Scientist: The target is a RelE family toxin from a Bifidobacterium toxin-antitoxin system: MKRFSLNFYSSEDGLKPIEIFLDNISDRKLLAKILRDFSLLEDFGNKLRSSHSKYLRGGIFELRSKQSTNIVRCFYFFQHDNQIILTHGIVKKQNAVPAEEIVKAMNYKTDWEKRNR

The starting binder is a nanobody, numbered sequentially along its chain: QVQLQESGGGLVQTGGSLRLSCKASGRTSNIFGMAWSRQAPGKQREFVASIYLSFDITYYSGSVKGRFTVSRDNAKETVYLQMNDLKPEDSAVYYCAAKEISPDPDDDDDIVYWGRGTQVTVSS

Co-folded model of the target and the binder:
Amino acid sequence: MKRFSLNFYSSEDGLKPIEIFLDNISDRKLLAKILRDFSLLEDFGNKLRSSHSKYLRGGIFELRSKQSTNIVRCFYFFQHDNQIILTHGIVKKQNAVPAEEIVKAMNYKTDWEKRNR
Amino acid sequence: QVQLQESGGGLVQTGGSLRLSCKASGRTSNIFGMAWSRQAPGKQREFVASIYLSFDITYYSGSVKGRFTVSRDNAKETVYLQMNDLKPEDSAVYYCAAKEISPDPDDDDDIVYWGRGTQVTVSS
């Protein structure tokens, strides 16, 4: 039972950074974990436990997926009509998210909102 | 709680095609992904292909990539495996699997349901 509609950010040209990121995941188990966690995000949205999700800043949240020693962070934001928009993902073992990745997600959010009211 | 029924197996000549179906029934609302595996006599069961239901994202083993396509219908209760350019090495019992999210989101041990299998035999 999905409380939210999960969508991928796309640029004006139709490029989807999160889709490109997922296409580059060669580890089958890691990909499965990421996509399982997308399904959790659809079910729980803003009620997803802090072990899986963290608010960063500028309306950007991170979804954390761990498989073995790999940690993937996918960034997302909420939009009207119970929509969640995934922007992109990174592979990162450290707790701190690089500031440039947060800025990138915020730029995607601004671009999306300008084009998708 | 989830039952899987494979169909579409049979005998086909080398270079031929088959389409397998897997219908899921029961309590399917927490299924997030479905997969195909196969087992030839005397060998271990091996992964073939998977599809994740939120975005129909697919993943293929190297041995079938480019020849097999996994897909599903709009009702999201049936998954297909289109097998093209079949080789004798593809002969096996093909099993459908479904992955259910654990009720506890922090539990990484998801439940896997298996079908009974359907035989595919590729003749020379």

What does the site look like?

Colleague: It is mostly helical. The target's L22, L31, A32 and L35 offer nonpolar surface, as do F38 and the strand residues L6 and F8. Its R28, K29, K33 and R36 are basic, while E19, D23, E42 and D43 are acidic. All structures and outcomes here are computed, with each effect drawn from comparing modelled interfaces, and none is measured.

Scientist: What happens with F32H in the binder's CDR1 and Y59P in CDR2?

Colleague: Predicted affinity falls. Binder F32 rests against target R36, whereas histidine hydrogen-bonds to S39 instead. Binder Y59 touches target R28 and L31 and hydrogen-bonds to the S26 backbone, but proline keeps only L31. Either substitution could be responsible, and the starting design remains the incumbent.

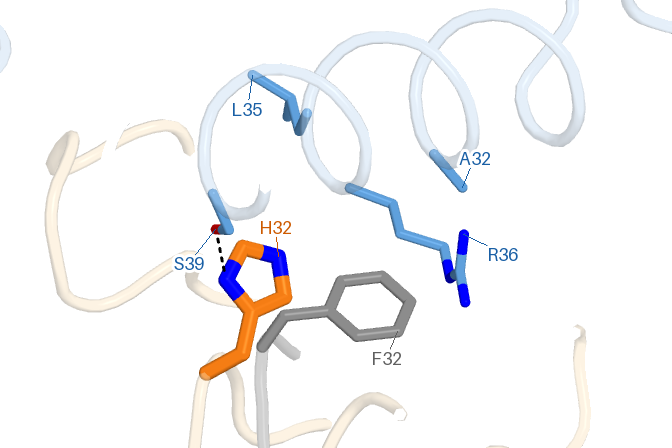
Close-up of F32H, with the old side chain gray, the new one orange, and target A32, L35, R36 and S39 blue. Dashes in these pictures mark polar contacts in a single prediction; the discussion ignores those that don't recur across predictions.

Scientist: And S54R with Y59F, both in CDR2?

Colleague: This pair is predicted to boost binding and becomes the incumbent. Serine's hydrogen bond to target E42 gives way to a salt bridge, and arginine also bonds to the target's L6 backbone, though it nears the like-charged K2. Phenylalanine loses the hydrogen bond to target S26 but lies against S26, R28 and L31. The charge pairing plausibly helps, but this variant cannot divide the credit.

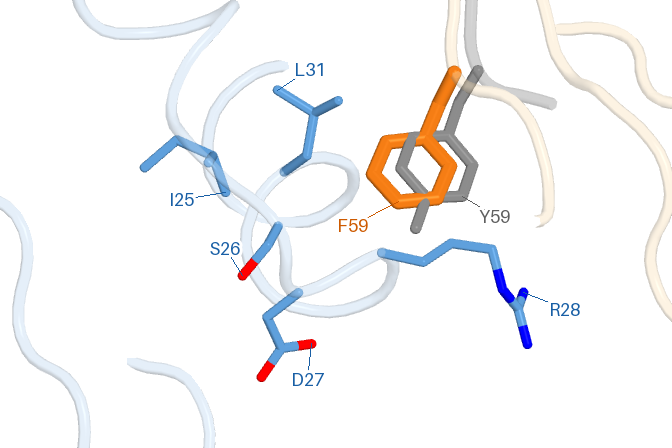
Close-up of Y59F with target I25, S26, D27, R28 and L31.

Scientist: What about D110F in CDR3?

Colleague: Predicted affinity rises, and the substitution is carried forward. Aspartate's salt bridge with target R36 goes, and the ring settles against A32 and K33. Binder D109 gains a backbone hydrogen bond to R36. With binder D108 already pairing with that arginine, nonpolar contact may be worth more here than another acid.

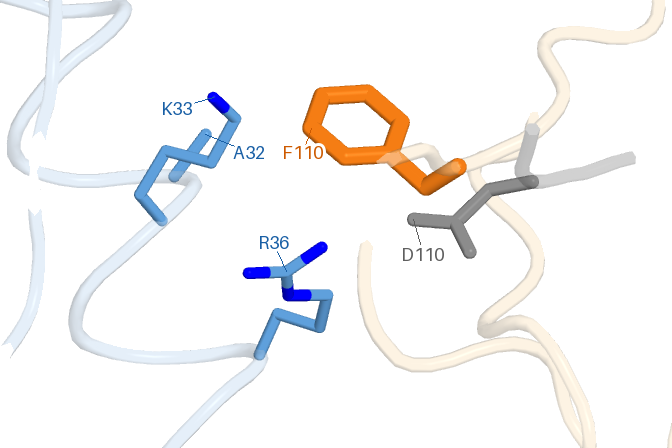
Close-up of D110F with target A32, K33 and R36.

Scientist: Back in CDR2, how does Y52R fare?

Colleague: It is predicted to diminish binding sharply. The incumbent's tyrosine covers target L31, A32 and L35. With arginine, the prediction finds no reliable binding arrangement, so there are no new contacts to trust. A charge probably sits poorly on that nonpolar patch.

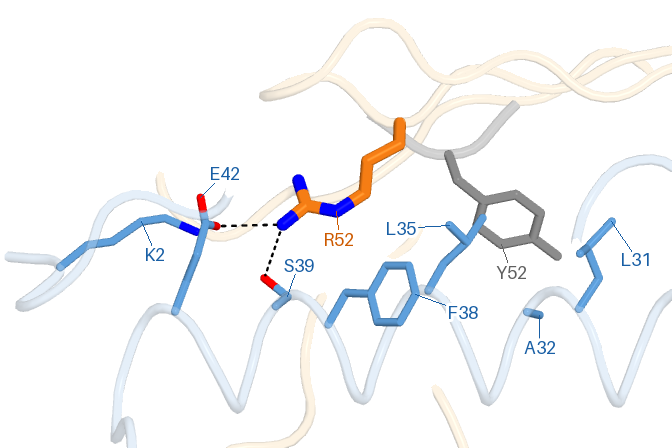
Close-up of Y52R with target K2, L31, A32, L35, F38, S39 and E42.

Scientist: And Y52L, which is uncharged?

Colleague: Predicted affinity again falls steeply, and the binder's placement is again uncertain. Hydrophobicity alone seems insufficient, so the broad tyrosine ring may be what fits this stretch of the target helix. Y52 stays.

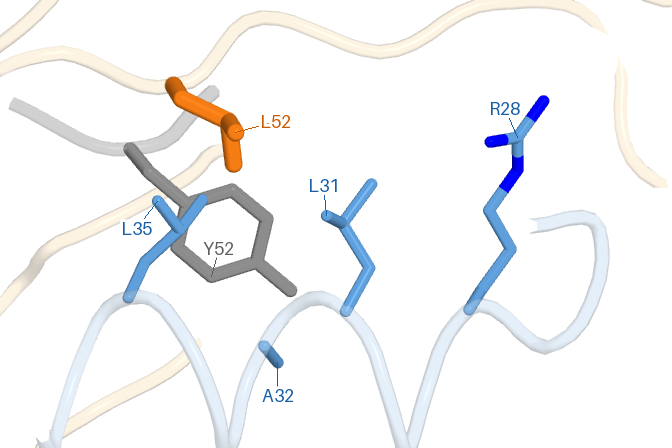
Close-up of Y52L with target R28, L31, A32 and L35.

Scientist: What does I57L do in the same loop?

Colleague: It is predicted to boost binding greatly, giving a new incumbent. Isoleucine touches target L22 and L31, while leucine meets F8 and E19. Binder R54 also gains a salt bridge with target D43 and a hydrogen bond to the S39 backbone, although binder Y52 and F59 shed some contacts. The two side chains differ only in branching, so leucine's shape may let the whole loop seat better.

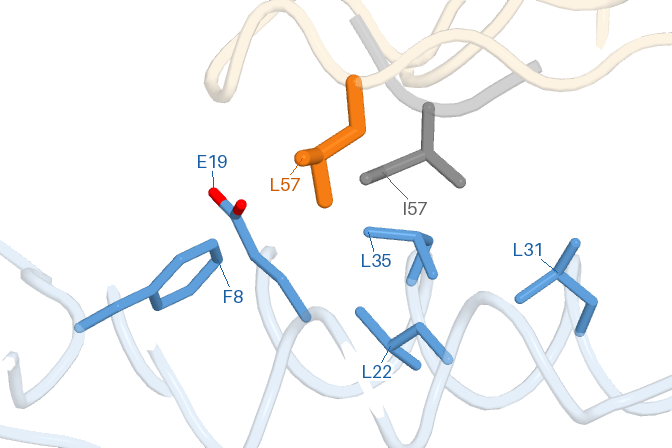
Close-up of I57L with target F8, E19, L22, L31 and L35.

Scientist: How about R54Y?

Colleague: There is a large fall in predicted affinity. Tyrosine still touches target S39, but the backbone hydrogen bond and the salt bridges with E42 and D43 are gone. This acidic end of the helix appears to favor a positive side chain, and the incumbent keeps its arginine.

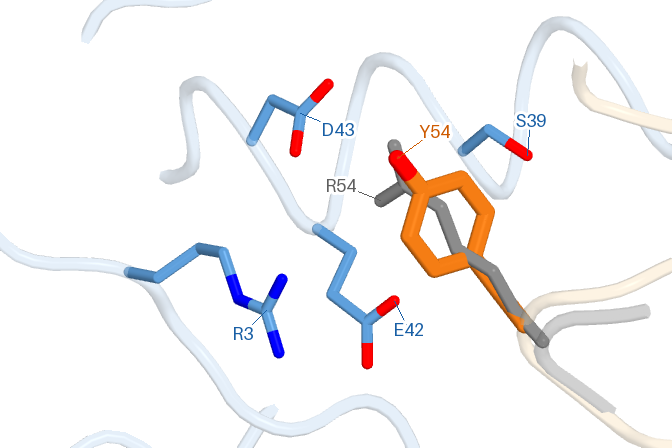
Close-up of R54Y with target R3, S39, E42 and D43.

Scientist: Does D108E in CDR3 change anything?

Colleague: Predicted affinity is essentially unchanged. Aspartate makes salt bridges and backbone hydrogen bonds with target K33 and R36, while glutamate retains only the backbone bond to K33. The contacts don't explain why that loss costs so little. D108 stays.

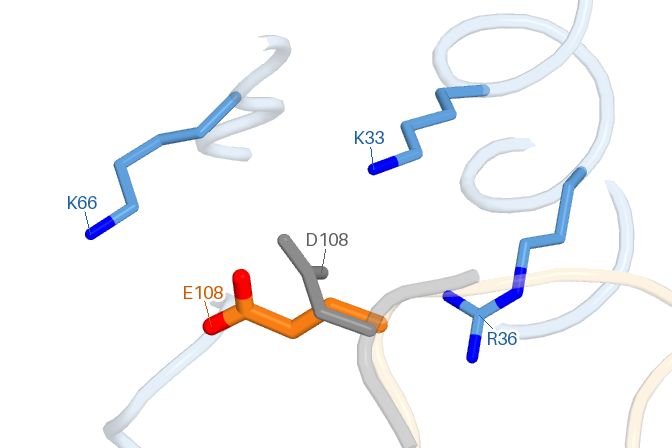
Close-up of D108E with target K33, R36 and K66.

Scientist: What if F59Y restores the original tyrosine?

Colleague: Predicted binding holds about level, so the incumbent stands. Both rings lie against target L22 and L31, and the hydroxyl adds no hydrogen bond. In this setting, the ring seems to do the work.

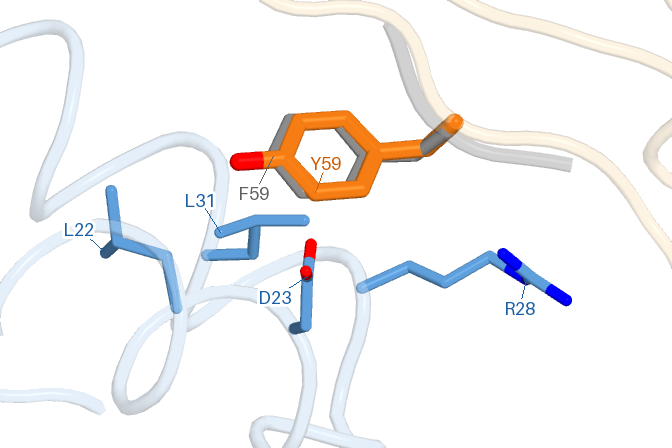
Close-up of F59Y with target L22, D23, R28 and L31.

Scientist: What about Y52S together with F55I, both in CDR2?

Colleague: That variant is predicted to diminish binding severely. Serine keeps target L35 but loses A32. Binder F55 spans target L6, F8, L35 and F38, whereas isoleucine reaches only F8 and F38. Shrinking both side chains probably leaves the nonpolar surface poorly covered, though their separate costs are unknown.

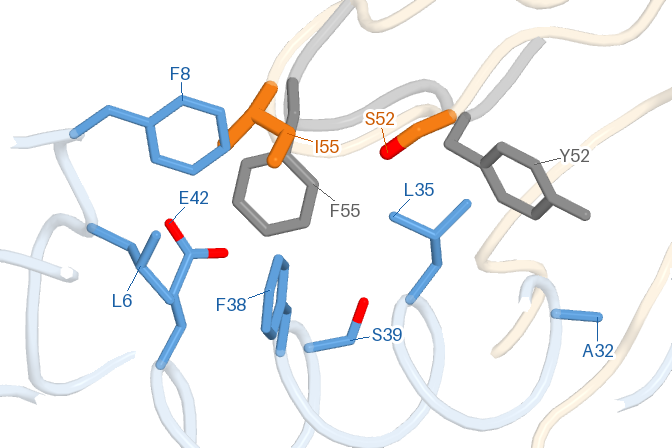
Close-up of F55I and Y52S with target L6, F8, A32, L35, F38, S39 and E42.

Scientist: And D109T in CDR3?

Colleague: Predicted affinity falls. Threonine preserves the backbone hydrogen bond to target R36 but cannot replace aspartate's salt bridge with K29. Binder F110 also trades K29 for R36, and binder D108 loses its backbone bond to R36. The negative charge may help hold the loop along this basic stretch, so D109 stays.

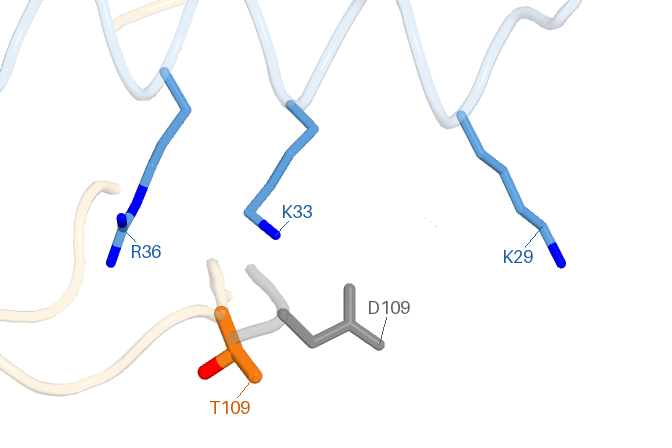
Close-up of D109T with target K29, K33 and R36.

Scientist: Suppose Y52S is paired with F59L?

Colleague: Predicted affinity falls a long way. Serine loses target A32 and only grazes L35, while leucine holds L31 but lets go of L22. The unchanged binder F55 also comes away from target F8 and L35. The aromatic side chains may support one another's placement, but neither substitution can be blamed alone.

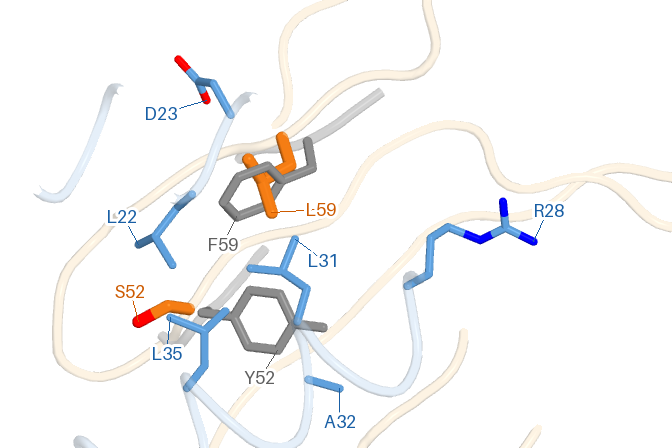
Close-up of F59L and Y52S with target L22, D23, R28, L31, A32 and L35.

Scientist: What comes of reverting both R54S and L57I?

Colleague: Together they are predicted to diminish binding. Serine hydrogen-bonds to target S39 and E42 but offers no salt bridges. Isoleucine keeps target F8 and loses E19, and binder F55 slips off L35 and F38. The drop is milder than with R54Y, perhaps because serine keeps some polar pairing, but the incumbent stands.

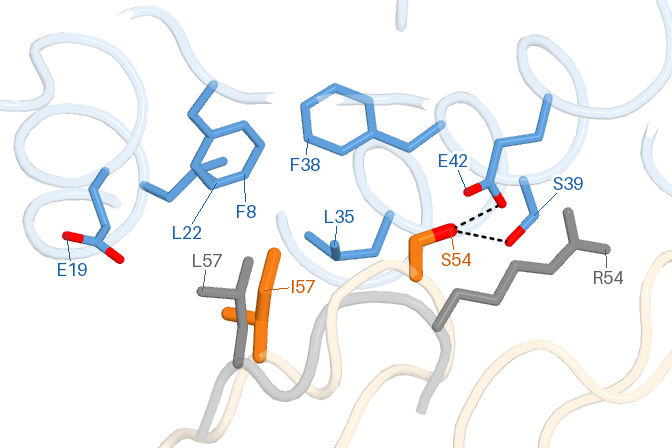
Close-up of R54S and L57I with target F8, E19, L22, L35, F38, S39 and E42.

Scientist: And L57S by itself?

Colleague: Predicted affinity falls heavily. Serine hydrogen-bonds to target E19 but gives up F8, and the binder shifts position. Its F32, Y52 and framework F47 lose target R36, A32 and R28, respectively. New contacts form, including binder F59 with target E19 and D23, but evidently do not compensate. Leucine's nonpolar bulk probably helps anchor the whole arrangement.

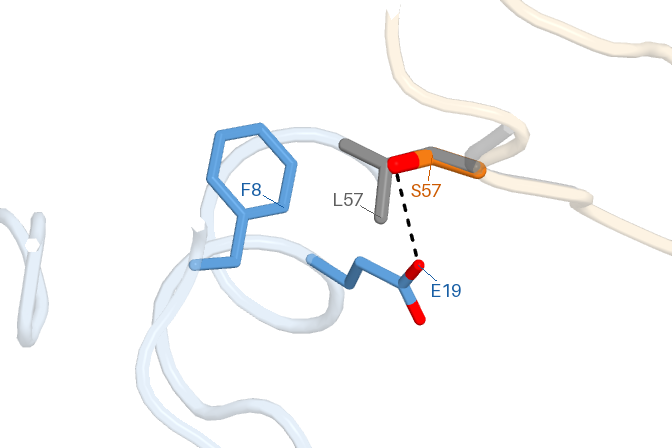
Close-up of L57S with target F8 and E19, the old binder laid onto the new pose.

Scientist: How does F59P do alone?

Colleague: It is predicted to diminish binding. Proline touches target L31 but misses L22, and binder L57 trades target E19 for L35. Proline has less reach than phenylalanine and constrains the backbone, and either property could matter. F59 stays.

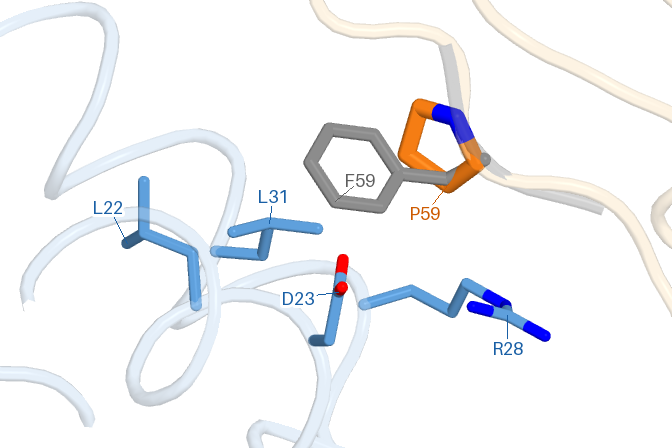
Close-up of F59P with target L22, D23, R28 and L31.

Scientist: What about F110Y?

Colleague: Predicted affinity hardly moves, and the incumbent is retained. Either ring lies against target K29, A32 and K33. Lysine has a long hydrocarbon stem, which can offer a ring nonpolar contact, and the added hydroxyl seems to make little difference.

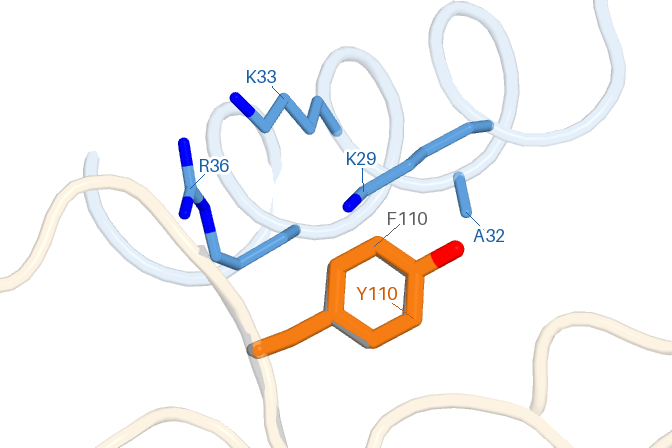
Close-up of F110Y with target K29, A32, K33 and R36.

Scientist: And F32T in CDR1?

Colleague: It is predicted to diminish binding markedly. Phenylalanine now covers target A32, L35 and R36, whereas threonine makes no lasting contact. Binder Y52 loses target A32, and hydrogen bonds from binder R54 and D108 to target S39 and K33 disappear. A new salt bridge from binder K65 to target D23 does not make up for it. The large ring seems to steady the neighboring loops as well as covering the helix.

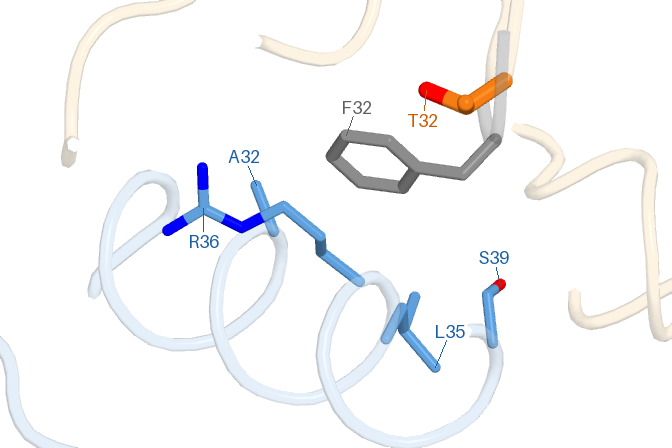
Close-up of F32T with target A32, L35, R36 and S39.

Scientist: Which design is best overall?

Colleague: The incumbent carrying S54R, I57L, Y59F and D110F. Its modelled interface is confident and its predicted affinity is far above the starting design's, though whether it really binds is unknown.

Its sequence is: QVQLQESGGGLVQTGGSLRLSCKASGRTSNIFGMAWSRQAPGKQREFVASIYLRFDLTFYSGSVKGRFTVSRDNAKETVYLQMNDLKPEDSAVYYCAAKEISPDPDDDDFIVYWGRGTQVTVSS

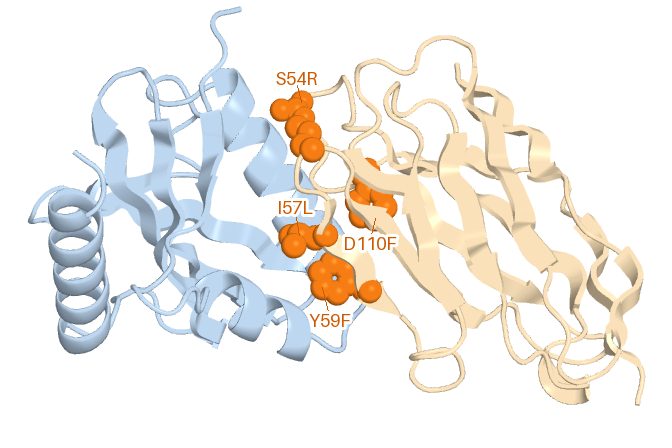
The whole final complex, with the target pale blue, the binder pale orange, and side chains that differ from the start as orange spheres.

Scientist: So what does this target want from a binder?

Colleague: The predictions favor broad aromatic cover of its nonpolar surface: binder F32 and Y52 over target A32 and L35, and phenylalanine or tyrosine at binder 59 over L22 and L31. Binder F55 spans target L6, F8, L35 and F38, though no variant isolates its contribution. At binder 57, leucine reaching target F8 and E19 is preferred to isoleucine or serine.

Around that core, they favor binder R54 facing target E42 and D43, and binder D109 facing K29. Binder 108 accepts either acid, while 110 does better with either phenylalanine or tyrosine, against target K29, A32 and K33, than with aspartate.

They disfavor replacing Y52, even with leucine, putting small polar residues at binder 32 or 57 or proline at 59, and removing the charge at 54 or 109. A new hydrogen bond or salt bridge is not expected to make up for losing a well-fitted nonpolar side chain in this core.